# Side-chain changes in a nanobody against a pentapeptide repeat protein

The target is a pentapeptide repeat-containing protein from Chloroflexota, possibly a single domain of it: MPSPRAGCRQDSDFVHPYVEAVTMQFTQNELYMLVNLSSGPLWLVGADLSGARLSRANLRGADLALCNLQNADLRGADLEGASLRGANLTGADLRNANLKGVTLDGATLENTRLHGAVMPDGSVVG

The starting nanobody, numbered sequentially rather than by an antibody scheme: QVQLQESGGGLVQAGGSLRLSCAASGSVSSRAYMGWYRQAPGKQREFVAISLPGDAIYAGSVKGRFTISRDNAKNTVYLQMNSLEPEDTAVYYCNVWQRGRRYWGQGTQVTVSA

Co-folded model of the target and the binder:
Amino acid sequence: MPSPRAGCRQDSDFVHPYVEAVTMQFTQNELYMLVNLSSGPLWLVGADLSGARLSRANLRGADLALCNLQNADLRGADLEGASLRGANLTGADLRNANLKGVTLDGATLENTRLHGAVMPDGSVVG
Amino acid sequence: QVQLQESGGGLVQAGGSLRLSCAASGSVSSRAYMGWYRQAPGKQREFVAISLPGDAIYAGSVKGRFTISRDNAKNTVYLQMNSLEPEDTAVYYCNVWQRGRRYWGQGTQVTVSA
Repeated sequence: MPSPRAGCRQDSDFVHPYVEAVTMQFTQNELYMLVNLSSGPLWLVGADLSGARLSRANLRGADLALCNLQNADLRGADLEGASLRGANLTGADLRNANLKGVTLDGATLENTRLHGAVMPDGSVVG
Repeated sequence: QVQLQESGGGLVQAGGSLRLSCAASGSVSSRAYMGWYRQAPGKQREFVAISLPGDAIYAGSVKGRFTISRDNAKNTVYLQMNSLEPEDTAVYYCNVWQRGRRYWGQGTQVTVSA
């Protein structure tokens, strides 16, 4: 039996079809290029990175303020010194991530996995 | 909002050069990512080059032949395309990303004849 789940979103971001084509989040290939080919910290303020595959990514010093990181895979990612101010990390997987020196003010951490993570103060979740 | 206007496309013989320009109107951060994508007929849009503060990233197929540059005072990004090949034929799109939003121009045609 197929799922009875049917959704109709009331919230519309579309004023014109053109806007729909140009306002989408980074693709996974674009994230790969930014993370692995950039020579300095990334500026990703406000990005929709929900569900992004960022395990073991080098995100040191990145500005991820206000990002949507719901359900993102950040296992083993190096976020040392990054800003996650106001970020939505609901359901994100941060196991074994390096969060030393990260700013988390206003971040949402509900259902976030943190086992083995190095927290902003340097302590390890254990 | 940001609006983008490309110029500089055209027809050129293989081995030739073109310089594309993209002027942005509206509020564009000096930290915004500005770059170029292209789409050949029947193919998916592909990354070409992107300018970041103090940095540039290129697709492997254009590295060494194309150079991206940026004039923040004019909110303009340029793509110098040298040693053009027929395989570079495509519509080239200017792109800006900032603060969770991505903006595209309408594109400029580049045609490289053998």

All structures and binding effects here are computed predictions, not experimental findings.

## Trial 1: R31F and R102F

On the matter of R31F plus R102F, predicted binding suffers. In CDR1, F31 packs on target W43 just as the arginine does. In CDR3, F102 gives up a salt bridge with target E30 and instead lies against target M24, Q25 and F26. Losing the charge pair is a plausible cost, but the two changes cannot be separated here. The starting design remains the incumbent.

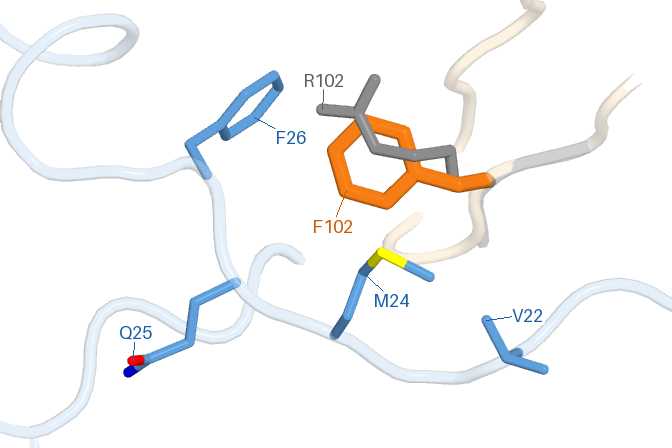
R102F beside target M24, Q25 and F26, with the old side chain gray, the new one orange and target residues blue. Only one of the repeated predictions is pictured each time, with dashes for its possible hydrogen bonds; the description keeps to bonds found in a majority of the models.

## Trial 2: R99Q

After R99Q, the computed affinity for the target is about the same. Both side chains at this CDR3 position rest on target W43, although the pose shifts. The contact therefore seems not to need a positive charge. The incumbent keeps R99.

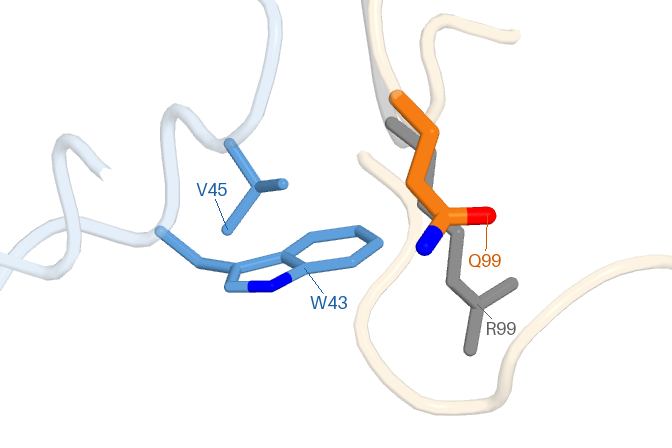
R99Q with target W43 and V45.

## Trial 3: A32Q

Due to A32Q, the modelled interaction is undermined. The CDR1 alanine only grazes target W43, whereas glutamine packs against it. But the pose moves, and binder W97 loses target W43, L44 and A47 while picking up Q25. The larger side chain appears to buy its own contact at the expense of hydrophobic packing in CDR3, so A32 stays.

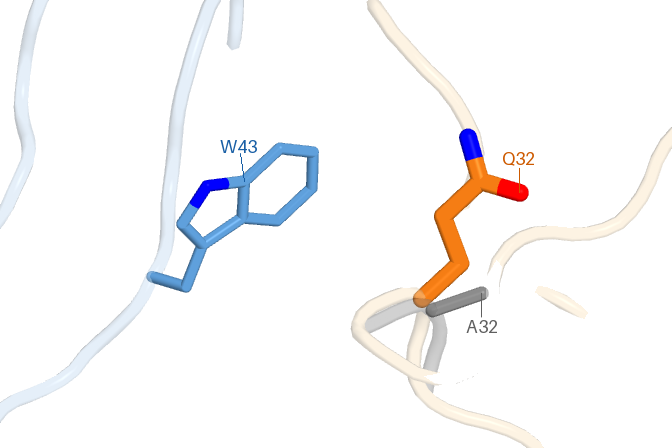
A32Q next to target W43.

## Trial 4: W97Q

With W97Q, predicted binding suffers. The CDR3 tryptophan covers a nonpolar patch made of target F26, W43, L44 and A47. Glutamine reaches only Q25 and F26, and in the shifted pose the backbone of binder G100 gains a hydrogen bond to target Q25. That bond apparently cannot make up for putting a smaller, polar group on a greasy surface. The change is dropped.

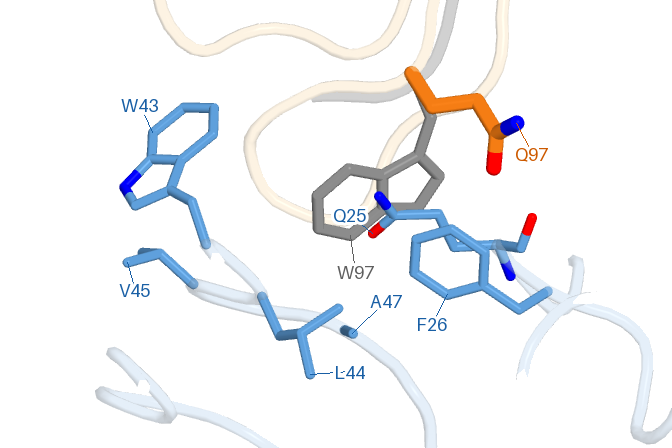
W97Q among target Q25, F26, W43, L44 and A47.

## Trial 5: W97F and R99L

After W97F and R99L, the predicted affinity is higher. F97 lets go of target W43 but holds F26, L44 and A47, while L99 keeps W43 and adds V45. The pose adjusts, bringing binder Y33 onto target L44 and giving the binder's G100 backbone a hydrogen bond to target Q25.

Unlike glutamine, phenylalanine keeps position 97 hydrophobic, and leucine is a natural partner for tryptophan and valine. The pair probably fits this surface better, though neither change can take the credit alone. This design becomes the incumbent.

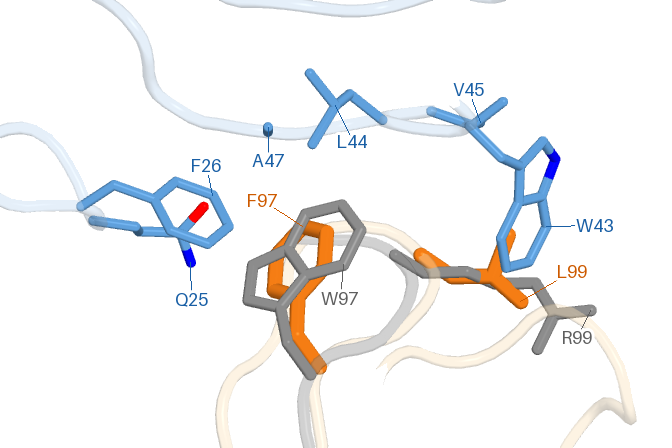
W97F and R99L against target F26, W43, L44, V45 and A47.

## Trial 6: Y33A

Due to Y33A, the interaction is predicted to weaken. This CDR1 tyrosine does two jobs: it packs on target L34 and L44, linking a helix to a loop, and it hydrogen bonds to the backbone of target W43. Alanine has neither the reach nor the hydroxyl and makes no lasting contact, which likely explains the loss. Y33 is retained.

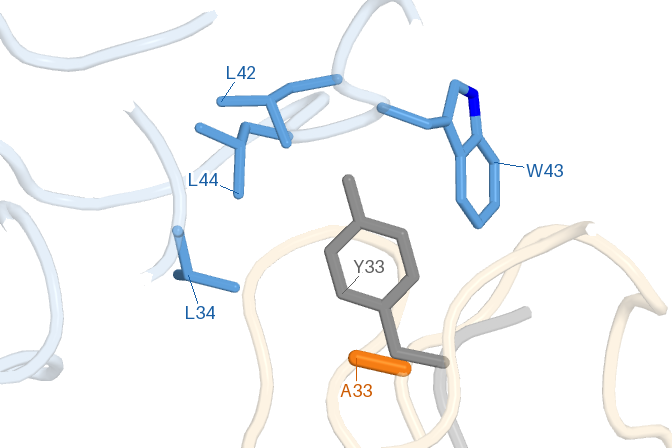
Y33A near target L34, W43 and L44.

## Trial 7: R31K

On the matter of R31K, predicted binding is essentially unaffected. Lysine lies against target W43 as arginine does. Both offer a long, flexible chain with a positive tip, which can sit well on an indole ring, so the guanidinium group itself seems dispensable. The incumbent keeps R31.

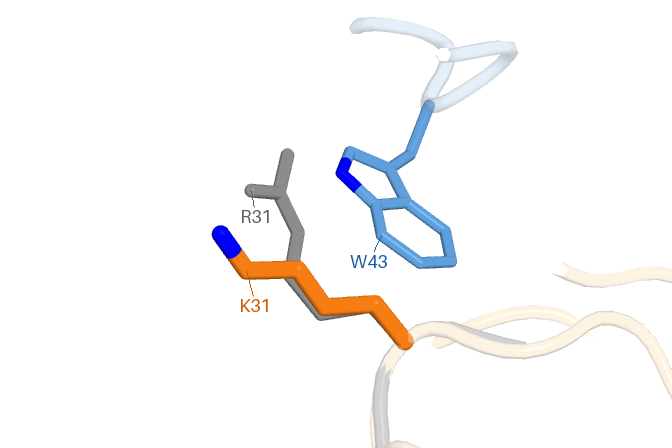
R31K alongside target W43.

## Trial 8: S29E and Y33A

After S29E and Y33A, the modelled affinity is lower. CDR1 position 29 touches target W43 as either serine or glutamate. A33 again loses the tyrosine's packing and hydrogen bond, and a new contact between binder L52 and target L34 does not appear to compensate. Y33A is already unfavorable alone, so this says little about glutamate except that it offers no rescue. Neither change is kept.

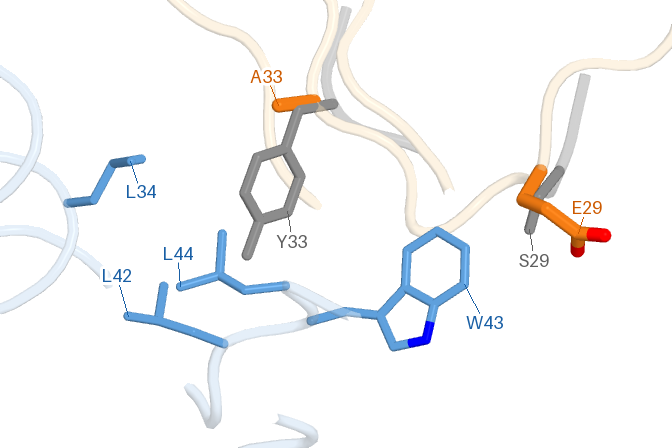
S29E and Y33A with target L34, W43 and L44.

## Trial 9: Y58W and R102S

Due to Y58W and R102S together, the computed interaction is undermined. CDR2 position 58 makes no persistent target contact with either ring. In the incumbent, R102 forms the salt bridge to target E30, hydrogen bonds to the target's Q25 backbone and packs on Q25 and F26. Serine merely brushes Q25, although binder F97 now packs there.

The missing arginine is the likelier cause, but an indirect effect of W58 cannot be excluded. The incumbent stands.

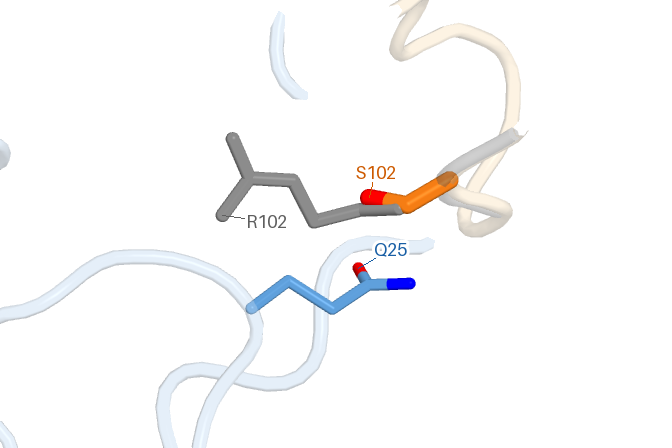
R102S beside target Q25.

## Trial 10: I57K

With I57K, predicted binding suffers badly. This CDR2 isoleucine sits on M33, L34 and L37, a hydrophobic face of a target helix. Lysine retains only L37, adding a hydrogen bond to its backbone. Binder L52 picks up target L34, but binder D55 loses a hydrogen bond to target S39. A charged tip seems a poor substitute for nonpolar cover on this helix, and I57 stays.

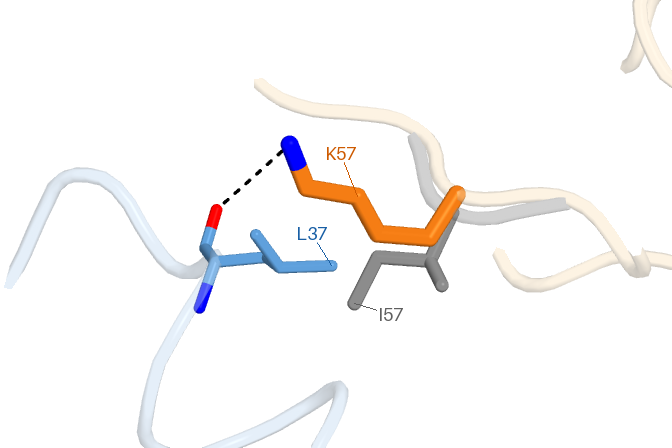
I57K next to target L37.

## Trial 11: G100H

After G100H, the predicted affinity is much lower. Histidine preserves both of this CDR3 position's backbone hydrogen bonds, to target Q25 and V45, and adds packing on target G46. The only contact lost is between binder L99 and target V45, which hardly explains so large a drop. The loop may need a backbone shape or close approach that glycine allows. The incumbent keeps G100.

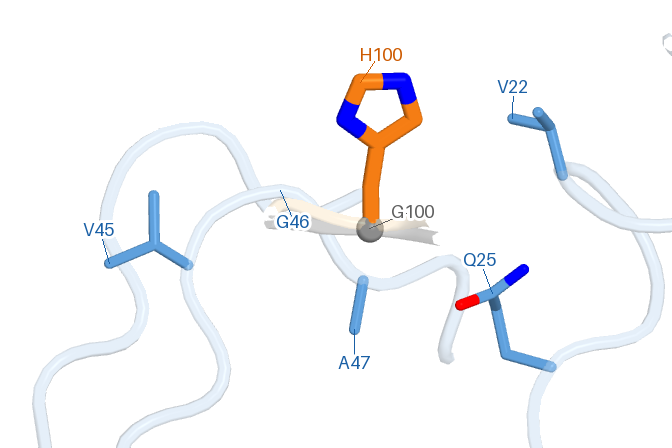
G100H among target Q25, V45 and G46.

## Trial 12: I57D and R102W

Due to I57D and R102W, the predicted interaction is severely undermined. No reliable pose emerges, so there are no new contacts to interpret. Aspartate brings a charge to the position facing target M33, L34 and L37, and tryptophan cannot form a salt bridge with target E30. Either or both could be responsible, and both are discarded.

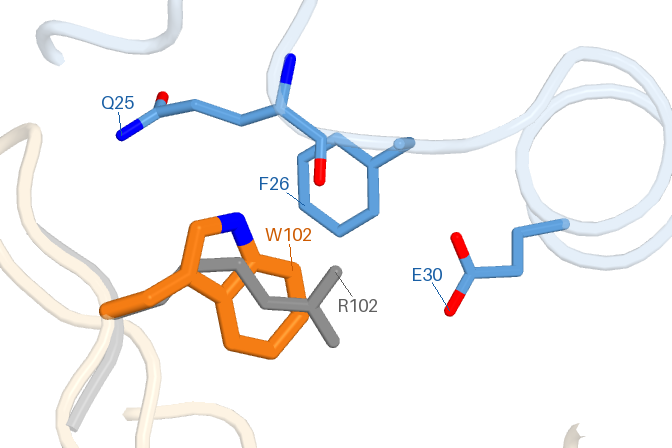
R102W overlaid on the incumbent's pose near target Q25, F26 and E30.

## Trial 13: I57Y

On the matter of I57Y, modelled binding suffers heavily. Tyrosine hydrogen bonds to the backbone of target L37, S38 and S39 and packs on L37 and S38, but it leaves M33 and L34. As the pose shifts, binder I50 reaches target M33, while binder Y33 loses target L44 and binder R102 loses target F26.

The rigid ring may simply not fit where isoleucine does. Extra hydrogen bonds can be a bad trade when they disturb packing across the interface. The incumbent is unchanged.

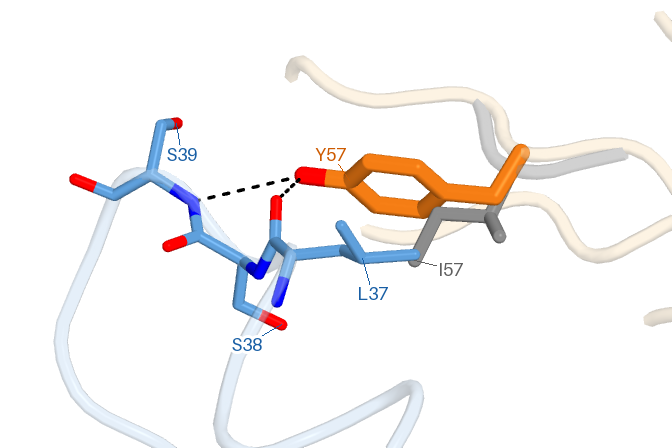
I57Y with target L37, S38 and S39.

## Trial 14: R31F

After R31F on its own, the computed affinity is far lower. Arginine rests on target W43, but the phenylalanine variant cannot be placed with confidence. Since lysine is tolerated, position 31 may need flexibility, positive charge or both. This also cautions against blaming trial 1 entirely on R102F, although the background there differs. R31 stays.

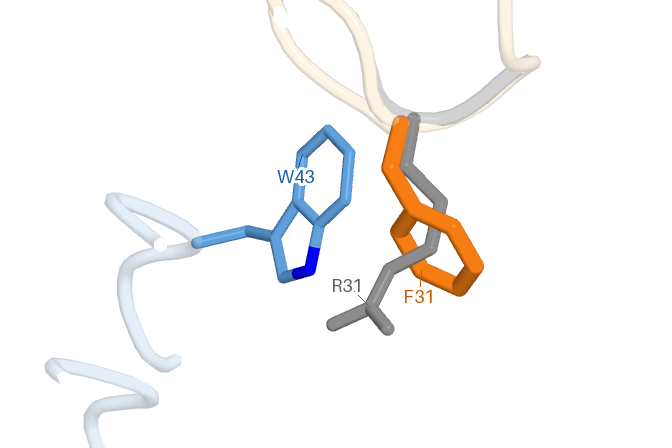
R31F overlaid on the incumbent's pose beside target W43.

## Trial 15: I57M

Due to I57M, the predicted interaction is reinforced. Methionine keeps target M33, L34 and L37 and extends to S38. Binder D55 gains a hydrogen bond to target S38 and packing on S39, and binder Y33 gains target F26, although binder F97 loses target L44.

Methionine is nonpolar, unbranched and flexible, which probably lets it reach further without abandoning the helix face as lysine and tyrosine do. This design is the new incumbent.

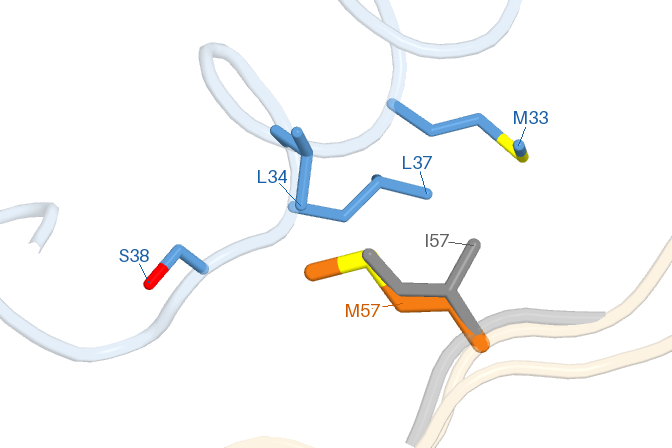
I57M against target M33, L34, L37 and S38.

## Trial 16: S29W and M57W

With S29W and M57W, predicted binding suffers greatly, and no dependable pose is found. The changes replace a small serine touching target W43 and a pliable methionine covering target M33, L34, L37 and S38. Crowding at 57 would fit the tyrosine result, but the bulk at 29 could also be at fault. Neither is carried forward.

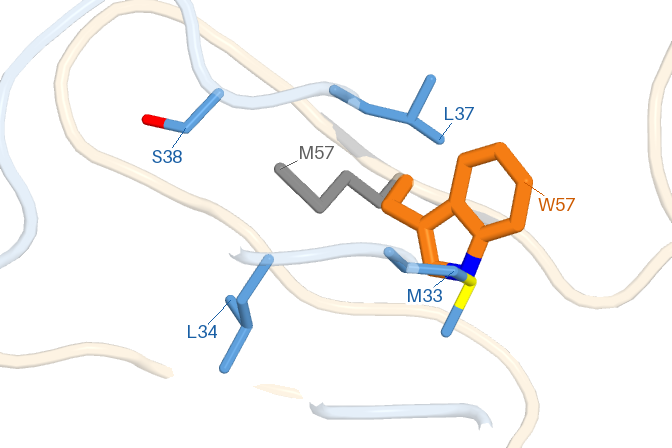
M57W overlaid on the incumbent's pose near target M33, L34, L37 and S38.

## The best design and what this target wants

The best design carries I57M, W97F and R99L. It is predicted to bind far better than the start, with a confidently modelled interface.

Its sequence is: QVQLQESGGGLVQAGGSLRLSCAASGSVSSRAYMGWYRQAPGKQREFVAISLPGDAMYAGSVKGRFTISRDNAKNTVYLQMNSLEPEDTAVYYCNVFQLGRRYWGQGTQVTVSA

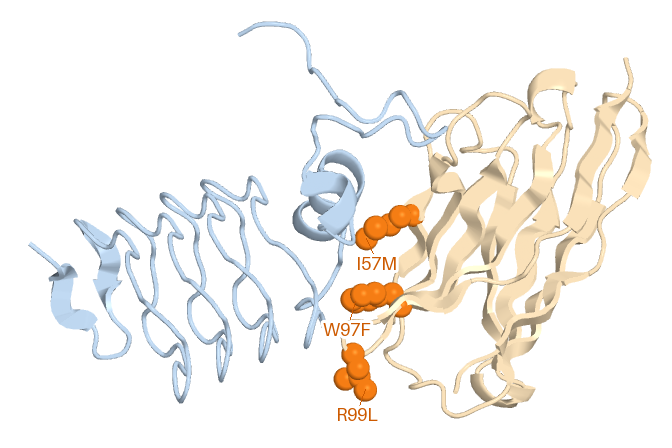
The final complex, with the target pale blue, the binder pale orange and side chains that differ from the start as orange spheres.

The predictions favor well-fitted hydrophobic side chains on two target surfaces. On the helix face of M33, L34 and L37, binder position 57 does best with methionine, followed by isoleucine, while framework F47 also covers target M33. On the loops bearing target F26, W43, V45 and A47, the favored binder pairing is F97 with L99. Binder Y33 links the two surfaces with its ring and hydrogen bonds to the target's W43 backbone.

The favored design also keeps its polar anchors. Binder R102 and framework Y37 engage target E30, binder D55 hydrogen bonds to target S38 and S39, and the binder's G100 backbone bonds to target Q25 and V45. Of these, only G100 is tested alone, and the case for R102 rests on paired changes. Beside target W43, the models prefer arginine or lysine at binder position 31 and a small residue at 32.

On the binder, the predictions argue against charged or large aromatic residues at 57, phenylalanine at 31, glutamine at 32 or 97, alanine at 33 and histidine at 100. A new contact is generally a poor bargain here if it displaces the existing hydrophobic packing.